Target, a DUF2795 domain-containing protein from a Chloroflexota bacterium (possibly just one domain of it): MLPRAEPKDWEEILELLEFPASLSEIMKRARDIGGIDHEVHEIIGRLPRDRYDSLEDFLKDIRKTYLADGIAPDKFPV

Starting nanobody (VHH), numbered sequentially along the chain: DVQLQESGGGLVQAGGSLRLSCAASGSVSLIKVMGWWRQAPGKEREFVARINDRGKTVLADSVKGRFTISIDSAENTLALQMNRLKPEDTAVYYCFAIADTTYWGQGTQVTVSS

This is the structural model for those sequences.
């Protein structure tokens, strides 16, 4: 199984995030920028924590979410 | 704070062209992204196009090949060149800028008649 989103689709939001940030702040930034891939929005909306202290923590939960969706680690777009 | 002012809207026949402008003033050095959203009557706002501070552009699928976004960094002026306009492009077009937070212009009306 392959993700629909590519690394470039994730980079469009990741480069504009500042941490620490709440999940609601991250979701608001993703909505405001516009043109963000549907899969990116969907993954962010399913993340388990309401606050992330660093980019690394955020990426770890994204990867866990992809893994739970059946994506092999060598195919993660982040 | 950032202030945004749109201009260039108007009435045009289908197949025609318009060029929208958005002048940014205030703390413009903090702007990371500028772009356009539009809203047709009775519909949710729709993303149109954006450009970042490195010149990378993104356009909505509905306008790819017809619209071009650009920025004059010396003037801090965003432009949207709209070609081959369709009645479905009729909307209020809002300029936006992302810096510390998101800033919005007041909007400019674009009306495309058949």
């Amino acid at each position: 199984m392959l993700p629909r989103a590519e690394p470039k689709d994730w980079e469009e939001i990741l480069e504009l995030l500042e941490f620490p940030a709440s999940l609601s702040e991250i979701m608001k930034r993703a909505r405001d920028i516009g043109g963000i891939d549907h899969e990116v929005h969907e993954i962010i909306g399913r993340l388990p924590r309401d606050r992330y202290d660093s980019l690394e923590d955020f990426l770890k939960d994204i990867r866990k979410t992809y893994l739970a969706d059946g994506i092999a680690p060598d195919k993660f777009p982040v | 704070d950032v202030q945004l002012q749109e201009s260039g809207g108007g009435l045009v026949q289908a197949g025609g062209s318009l060029r929208l402008s958005c002048a940014a003033s205030g703390s413009v050095s903090l702007i990371k992204v500028m772009g356009w959203w539009r809203q047709a009557p009775g519909k949710e706002r729709e993303f149109v196009a954006r450009i970042n501070d490195r010149g990378k552009t993104v356009l909505a699928d509905s306008v790819k090949g017809r619209f071009t976004i650009s920025i004059d960094s010396a003037e801090n002026t965003l432009a949207l060149q709209m070609n081959r306009l369709k009645p479905e492009d009729t909307a209020v077009y809002y300029c936006f800028a992302i810096a510390d937070t998101t800033y919005w212009g007041q909007g400019t009306q674009v009306t495309v008649s058949s």

The site on the target comprised a helical face with Glu12, Glu15 and Leu16, a helical stretch with Arg29, Arg31, Asp32 and Ile33, and the loop of Gly34, Gly35 and Ile36. All structures and binding effects described here were computed rather than measured, so however reasonable they look, they remain predictions.

In the starting model, the nanobody's CDR1 lay against target Leu16 and formed a salt bridge to Glu18, while basic CDR2 side chains paired with Glu12 and Glu15. CDR3 covered Arg29, Asp32 and Ile33, and the binder's framework residues Trp37 and Phe47 rested on the glycine loop. Each candidate was made from the best design so far, the incumbent, and compared with it.

The first candidate carried R54K in CDR2, where Arg54 formed a salt bridge with target Glu15. Predicted binding was essentially unchanged, and the starting design remained the incumbent. Lys54 made the same salt bridge, which suggested that either long, positively charged side chain could serve here.

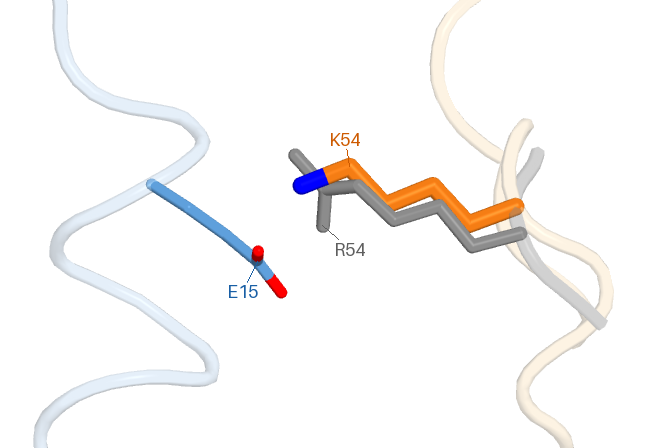
R54K beside target Glu15, with the old side chain in gray, the new one in orange and target residues in blue. Dashes in these pictures mark polar contacts in a single prediction; a bond that most other predictions lack is treated as absent in the text.

K56N replaced another basic CDR2 residue, Lys56, which paired with target Glu12. The mutation was computed to be neutral and was not kept. Asn56 found no lasting contact, and the salt bridge from binder Lys32 to target Glu18 also disappeared. Both ion pairs seemed dispensable, perhaps because binder Arg50 also engaged Glu12 and because exposed charges are already well satisfied by water.

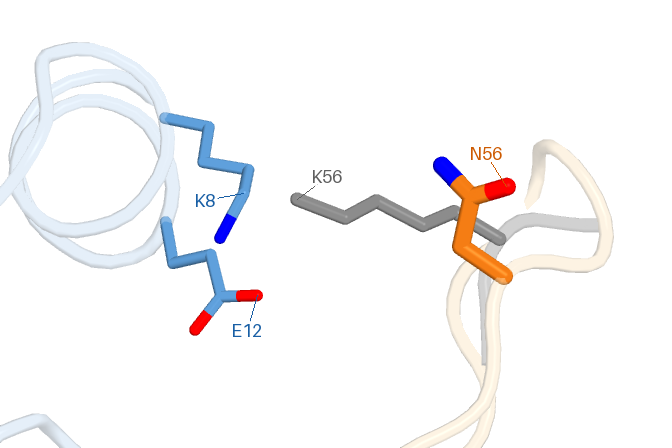
K56N with target Lys8 and Glu12.

In CDR3, I98L altered a side chain that lay against target Arg29 and Ile33. This candidate was predicted to bind more tightly and became the incumbent. Leu98 kept both contacts and also reached Leu16, while binder Trp37 gained packing against Asp32. Leucine branches farther from the backbone than isoleucine, which may have let it cover more of the nonpolar patch in this setting.

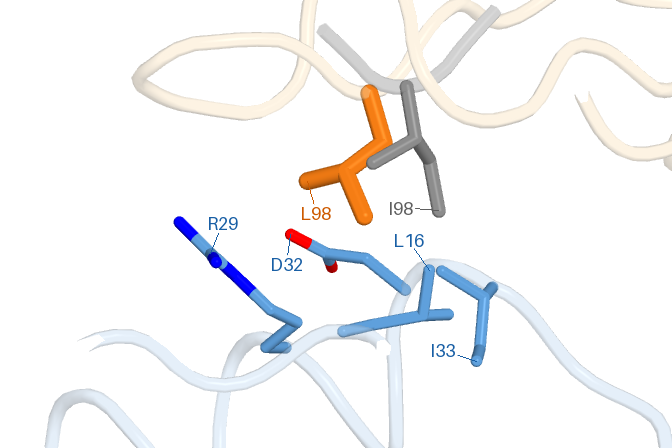
I98L among target Leu16, Arg29, Asp32 and Ile33.

The next candidate combined K56E, F96Y and T102R. Lys56 had paired with target Glu12, while in CDR3 Phe96 had rested on Ile33 and Thr102 had packed against and hydrogen-bonded to Asp32. The set was predicted to stabilize the complex, and all three mutations were carried forward. Tyr96 kept its packing and added a hydrogen bond to the Ile33 backbone. Arg102 lay along Asp32, forming a salt bridge to its side chain and a hydrogen bond to its backbone. Glu56, however, sat near the like charge of Glu15.

Elsewhere, the backbone of binder Ala99 gained a hydrogen bond to Arg29, and Trp37 lost one to Asp32. Binder Lys32 gave up its Glu18 salt bridge, moved away from positive Arg29 and packed on Leu16. The new CDR3 bonds were a plausible source of the gain, but this candidate alone could not divide the credit.

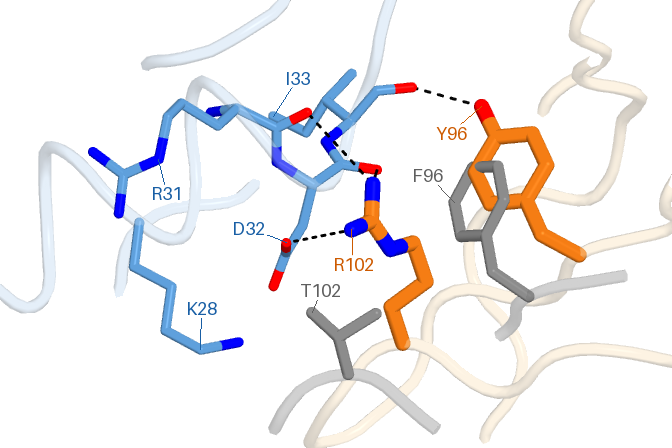
T102R and F96Y with target Lys28, Arg31, Asp32 and Ile33.

Y96R exchanged the tyrosine that both covered target Ile33 and bonded to its backbone. The result was a far poorer predicted binder. Arg96 turned to Asp32, packing there and bonding to its backbone, while binder Arg102 lost its own bond to that backbone. The two arginines probably competed for one partner, and Ile33 was left without its aromatic cover.

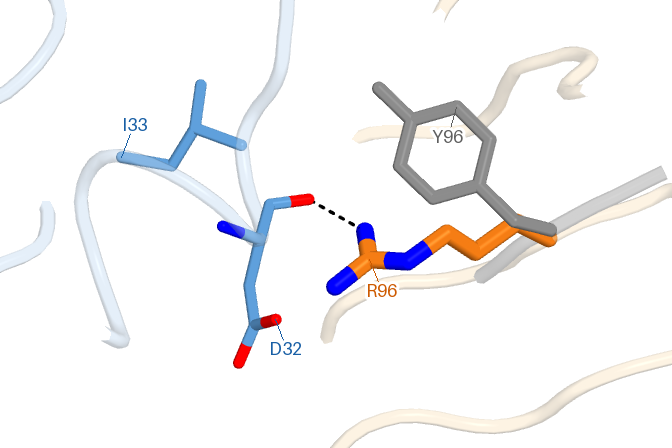
Y96R next to target Asp32 and Ile33.

R50K changed a CDR2 arginine that formed a salt bridge with target Glu12, lay against Ile33 and hydrogen-bonded to the Gly34 backbone. It was computed to be unfavorable, so Arg50 stayed. Lys50 preserved the salt bridge and hydrogen bond but packed on Gly34 instead of Ile33. Charge alone was apparently insufficient, and arginine's broad, flat guanidinium group may have fitted better between the helix and the loop.

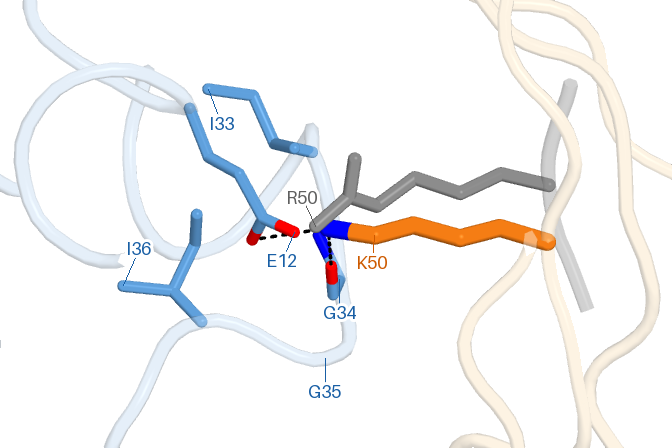
R50K with target Glu12, Ile33, Gly34, Gly35 and Ile36.

R50I, N52S and R54K were then tried together in CDR2. Arg50 had linked target Glu12, Ile33 and Gly34, Asn52 had only grazed Glu15, and Arg54 had paired with Glu15. The candidate was predicted to bind much more weakly, and no reliable binding mode emerged. R54K had been neutral earlier, which made R50I a reasonable suspect, since isoleucine can offer neither a salt bridge nor a side-chain hydrogen bond. Its effect was not separated from that of N52S.

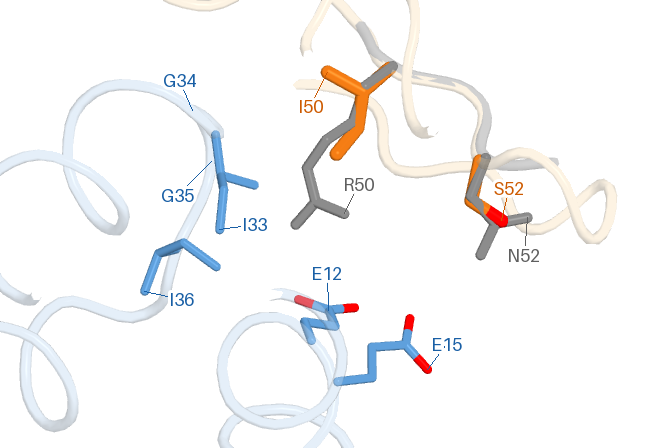
R50I and N52S, overlaid on the earlier design's pose, with target Glu12, Glu15 and Ile33 through Ile36.

Another candidate joined R54H, V58Q and Y96L. The original residues supplied, respectively, the salt bridge to target Glu15, a light touch on Glu12 and Gly35, and the packing and hydrogen bond at Ile33. Together the mutations were computed to be strongly unfavorable, and the nanobody could not be placed with confidence. Histidine is mostly uncharged and leucine has no ring or hydroxyl, so two interactions may have gone at once, though no single mutation could be blamed.

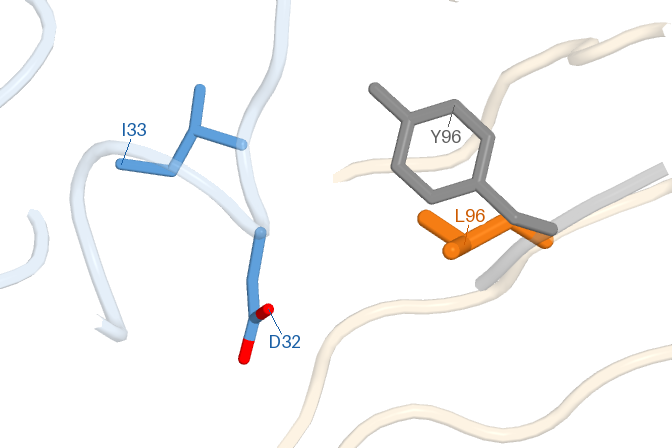
Y96L near target Asp32 and Ile33.

L98M, T101P and R102K all fell in CDR3, where Leu98 packed against target Arg29 and Ile33, Thr101 brushed Lys28 and Arg29, and Arg102 held Asp32. This combination was predicted to destabilize the complex greatly. Met98 made only glancing contacts, Pro101 made no persistent ones, and Lys102 kept the packing and backbone bond at Asp32 without the salt bridge. Binder Ala99 lost its bond to Arg29, while binder Asp100 paired with Arg29 but came near negative Glu18. The loop seemed to have rearranged, possibly because proline restricts the backbone.

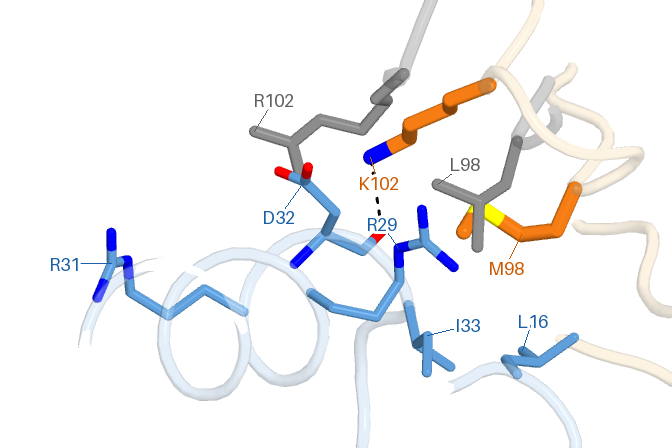
L98M and R102K with target Leu16, Arg29, Arg31, Asp32 and Ile33.

R102Q, made alone, replaced the arginine that gripped target Asp32 through packing, a backbone hydrogen bond and a salt bridge. Predicted binding was much weaker. Gln102 retained only the packing, and binder Tyr96 lost its packing on Ile33. The arginine's polar bonds may therefore have steadied neighboring parts of CDR3 as well.

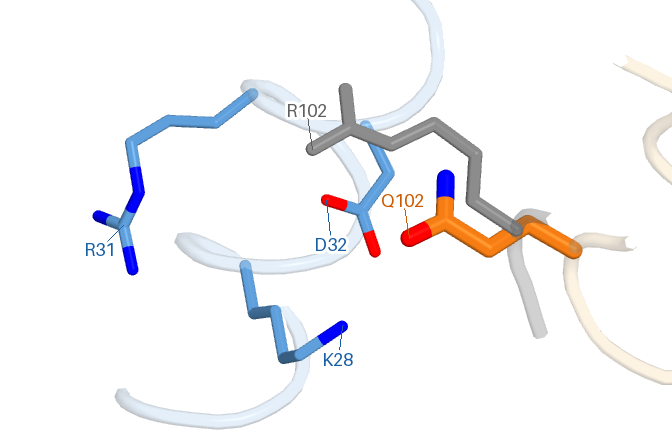
R102Q with target Lys28, Arg31 and Asp32.

R102Y put an aromatic ring in place of the same partner of target Asp32. It gave a much poorer predicted binder, with no dependable model of the complex. Tyrosine is neutral and comparatively rigid, so it presumably could not reproduce arginine's hold on the aspartate.

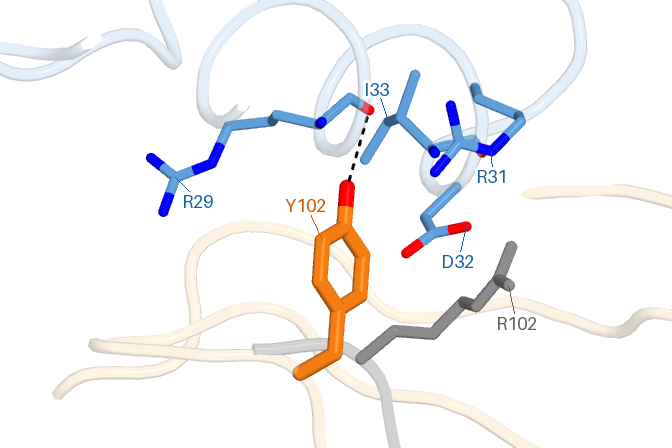
R102Y with target Arg29, Arg31, Asp32 and Ile33.

L98I restored the starting residue at a position where leucine now contacted target Arg29 and Ile33. The mutation was computed to be favorable, and this candidate took over as the incumbent. Ile98 packed against Asp32 and Ile33, binder Arg50 gained a hydrogen bond to the Gly35 backbone, and binder Glu56 no longer sat close to Glu15. Leucine had been preferred before K56E, F96Y and T102R arrived, so the best shape at position 98 apparently depended on the surrounding residues.

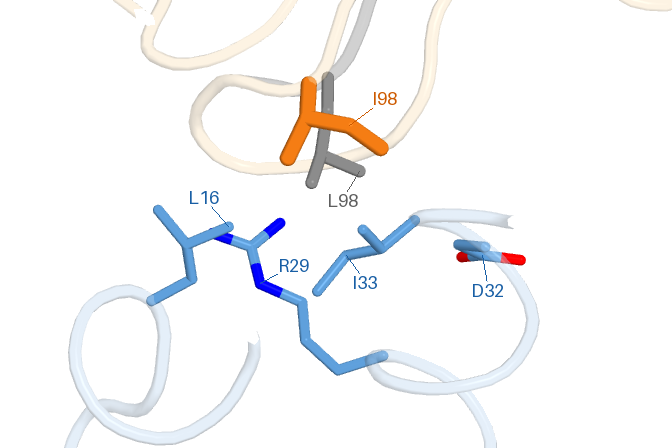
L98I among target Leu16, Arg29, Asp32 and Ile33.

Y96R was tried on this incumbent, again replacing the ring and hydroxyl that engaged target Ile33. It was predicted to destabilize the complex severely, and this time no trustworthy pose was found. Arginine thus appeared ill-suited to this largely nonpolar spot with either leucine or isoleucine at position 98.

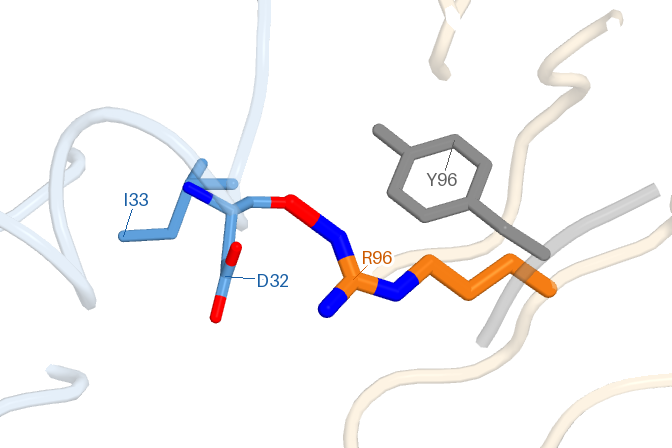
Y96R beside target Asp32 and Ile33.

Y96R was also combined with I98N and R102M, changing three CDR3 side chains that together covered target Asp32 and Ile33. The candidate was predicted to bind far more weakly, and its placement was uncertain. Y96R alone had already been very costly, so little could be concluded about polar Asn98 or uncharged Met102.

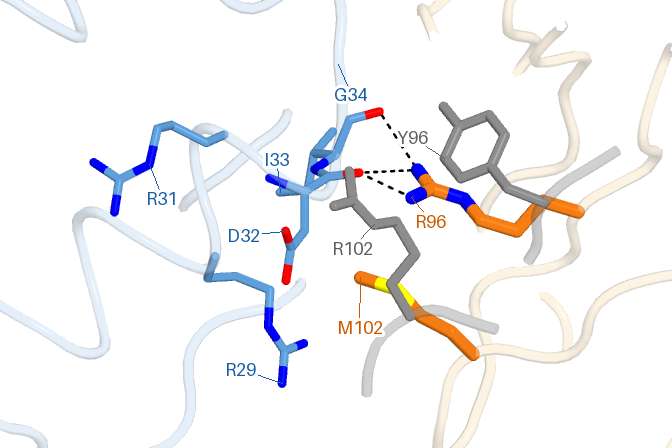
Y96R and R102M with target Arg29 and Arg31 through Gly34.

Y96F removed just the hydroxyl of Tyr96, the group able to bond to the target Ile33 backbone. This was a poorer predicted binder, and the tyrosine was retained. Phe96 still packed on Ile33 but made no hydrogen bond. The loss was smaller than with arginine, suggesting that ring and hydroxyl each contributed.

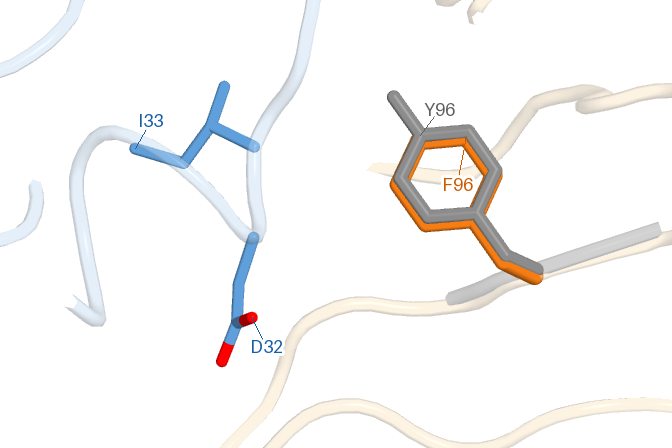
Y96F with target Asp32 and Ile33.

R102T returned the starting threonine in place of the arginine paired with target Asp32. It was computed to be unfavorable. Thr102 packed against and hydrogen-bonded to Asp32 without a salt bridge, and binder Arg50 lost its bond to Gly35. New contacts from binder Val33 to Leu16, and from Ile98 and the Asp100 backbone to Arg29, evidently did not compensate. Threonine's hydrogen bond may explain why it cost less than glutamine or tyrosine had, although those were tested alongside Leu98.

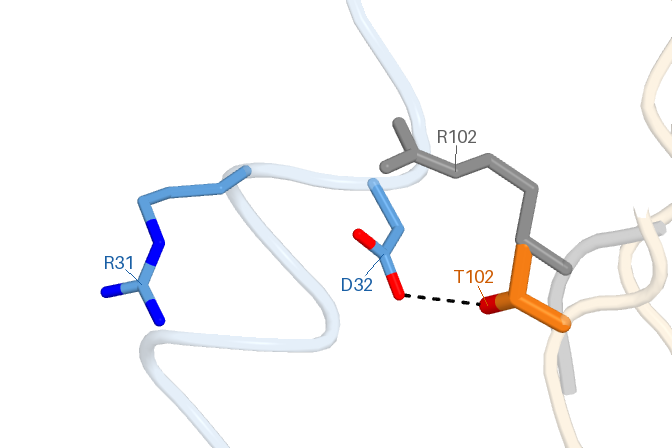
R102T with target Arg31 and Asp32.

R54K, Y96F and R102T together altered the residues engaging target Glu15, Ile33 and Asp32, respectively. The trio was predicted to bind much more weakly. Lys54 kept its salt bridge, but the hydrogen bond at position 96 and the salt bridge at 102 were both absent. Since R54K had been neutral in the starting design, the two CDR3 losses probably added up.

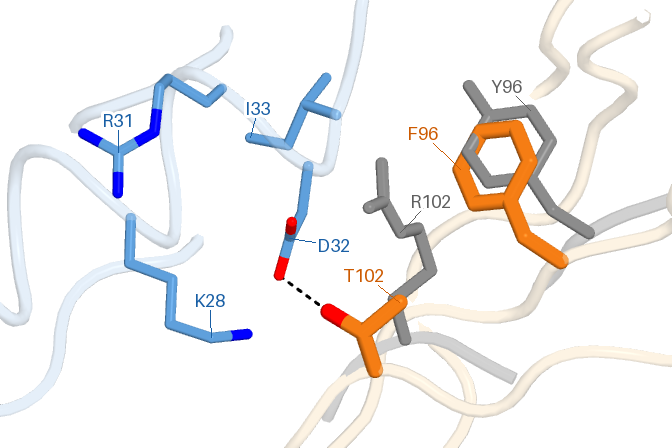
R102T and Y96F with target Lys28, Arg31, Asp32 and Ile33.

In CDR1, K32I replaced binder Lys32, which lay against target Leu16. The mutation was computed to be highly unfavorable. The nanobody shifted on the target, Ile32 held no consistent contact, and binder Arg50 lost its bond to Gly35. Although Leu16 is nonpolar, a shorter, branched side chain may have lacked the reach and flexibility of lysine's hydrocarbon stem.

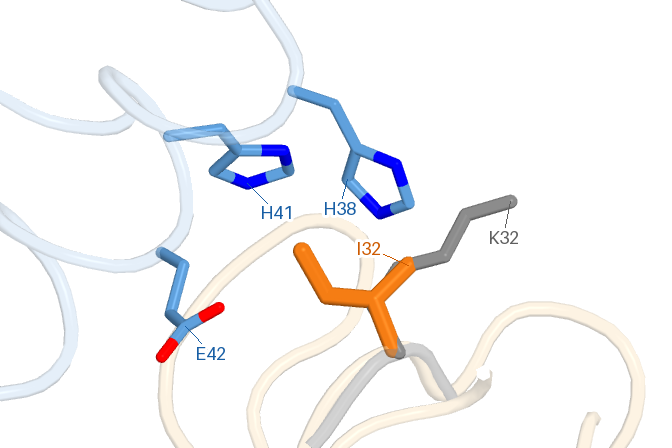
K32I with target His38, His41 and Glu42, the old binder being overlaid on the new pose.

K32Y substituted an aromatic side chain for the same lysine on target Leu16. It made a far poorer predicted binder, for which no convincing pose was obtained. As with isoleucine, lysine's flexibility or its charge near the acidic helix may have been missed, but the single packing contact did not explain so large an effect.

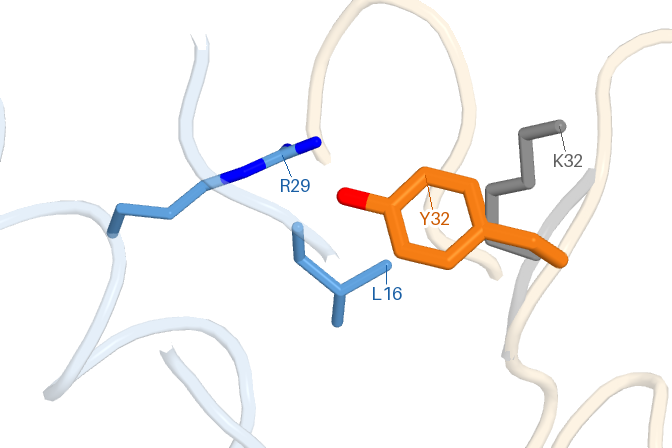
K32Y, overlaid on the earlier design's pose, with target Leu16 and Arg29.

The best design overall was the incumbent produced by L98I: DVQLQESGGGLVQAGGSLRLSCAASGSVSLIKVMGWWRQAPGKEREFVARINDRGETVLADSVKGRFTISIDSAENTLALQMNRLKPEDTAVYYCYAIADTRYWGQGTQVTVSS

It differed from the start by K56E, F96Y and T102R, was predicted to bind far more tightly, and had a confidently modelled interface. The single reversions supported contributions from Tyr96 and Arg102, whereas Glu56 was never tested alone.

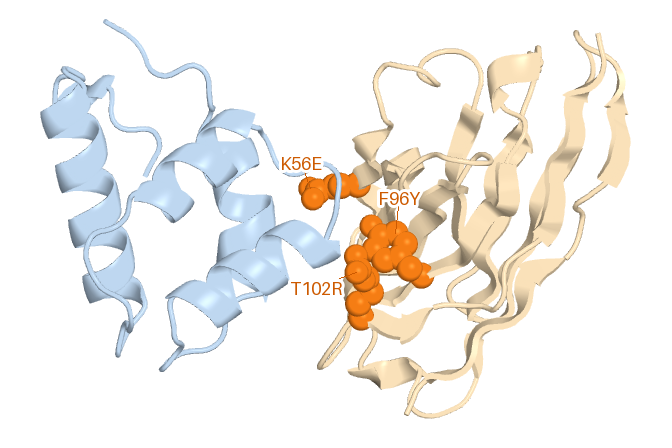
The whole final complex, with the target in pale blue, the binder in pale orange and side chains that differ from the start as orange spheres.

The predictions favored a binder centered on target Asp32, Ile33 and the glycine loop. In CDR3, that meant arginine at 102 to engage both the side chain and backbone of Asp32, tyrosine at 96 to cover Ile33 and bond to its backbone, and a branched aliphatic residue at 98, with isoleucine preferred in the final setting. In CDR2, they favored arginine at 50 to connect Glu12 with Ile33 and the Gly34 and Gly35 backbone, and accepted arginine or lysine at 54 opposite Glu15. Position 56 did not need a positive charge. Lys32 was best left against Leu16. Framework Trp37 and Phe47 covered the glycines but were never varied. The changes to avoid, by these predictions, were arginine at 96, loss of that position's hydroxyl, neutral residues at 102, lysine at 50, and isoleucine or tyrosine at 32.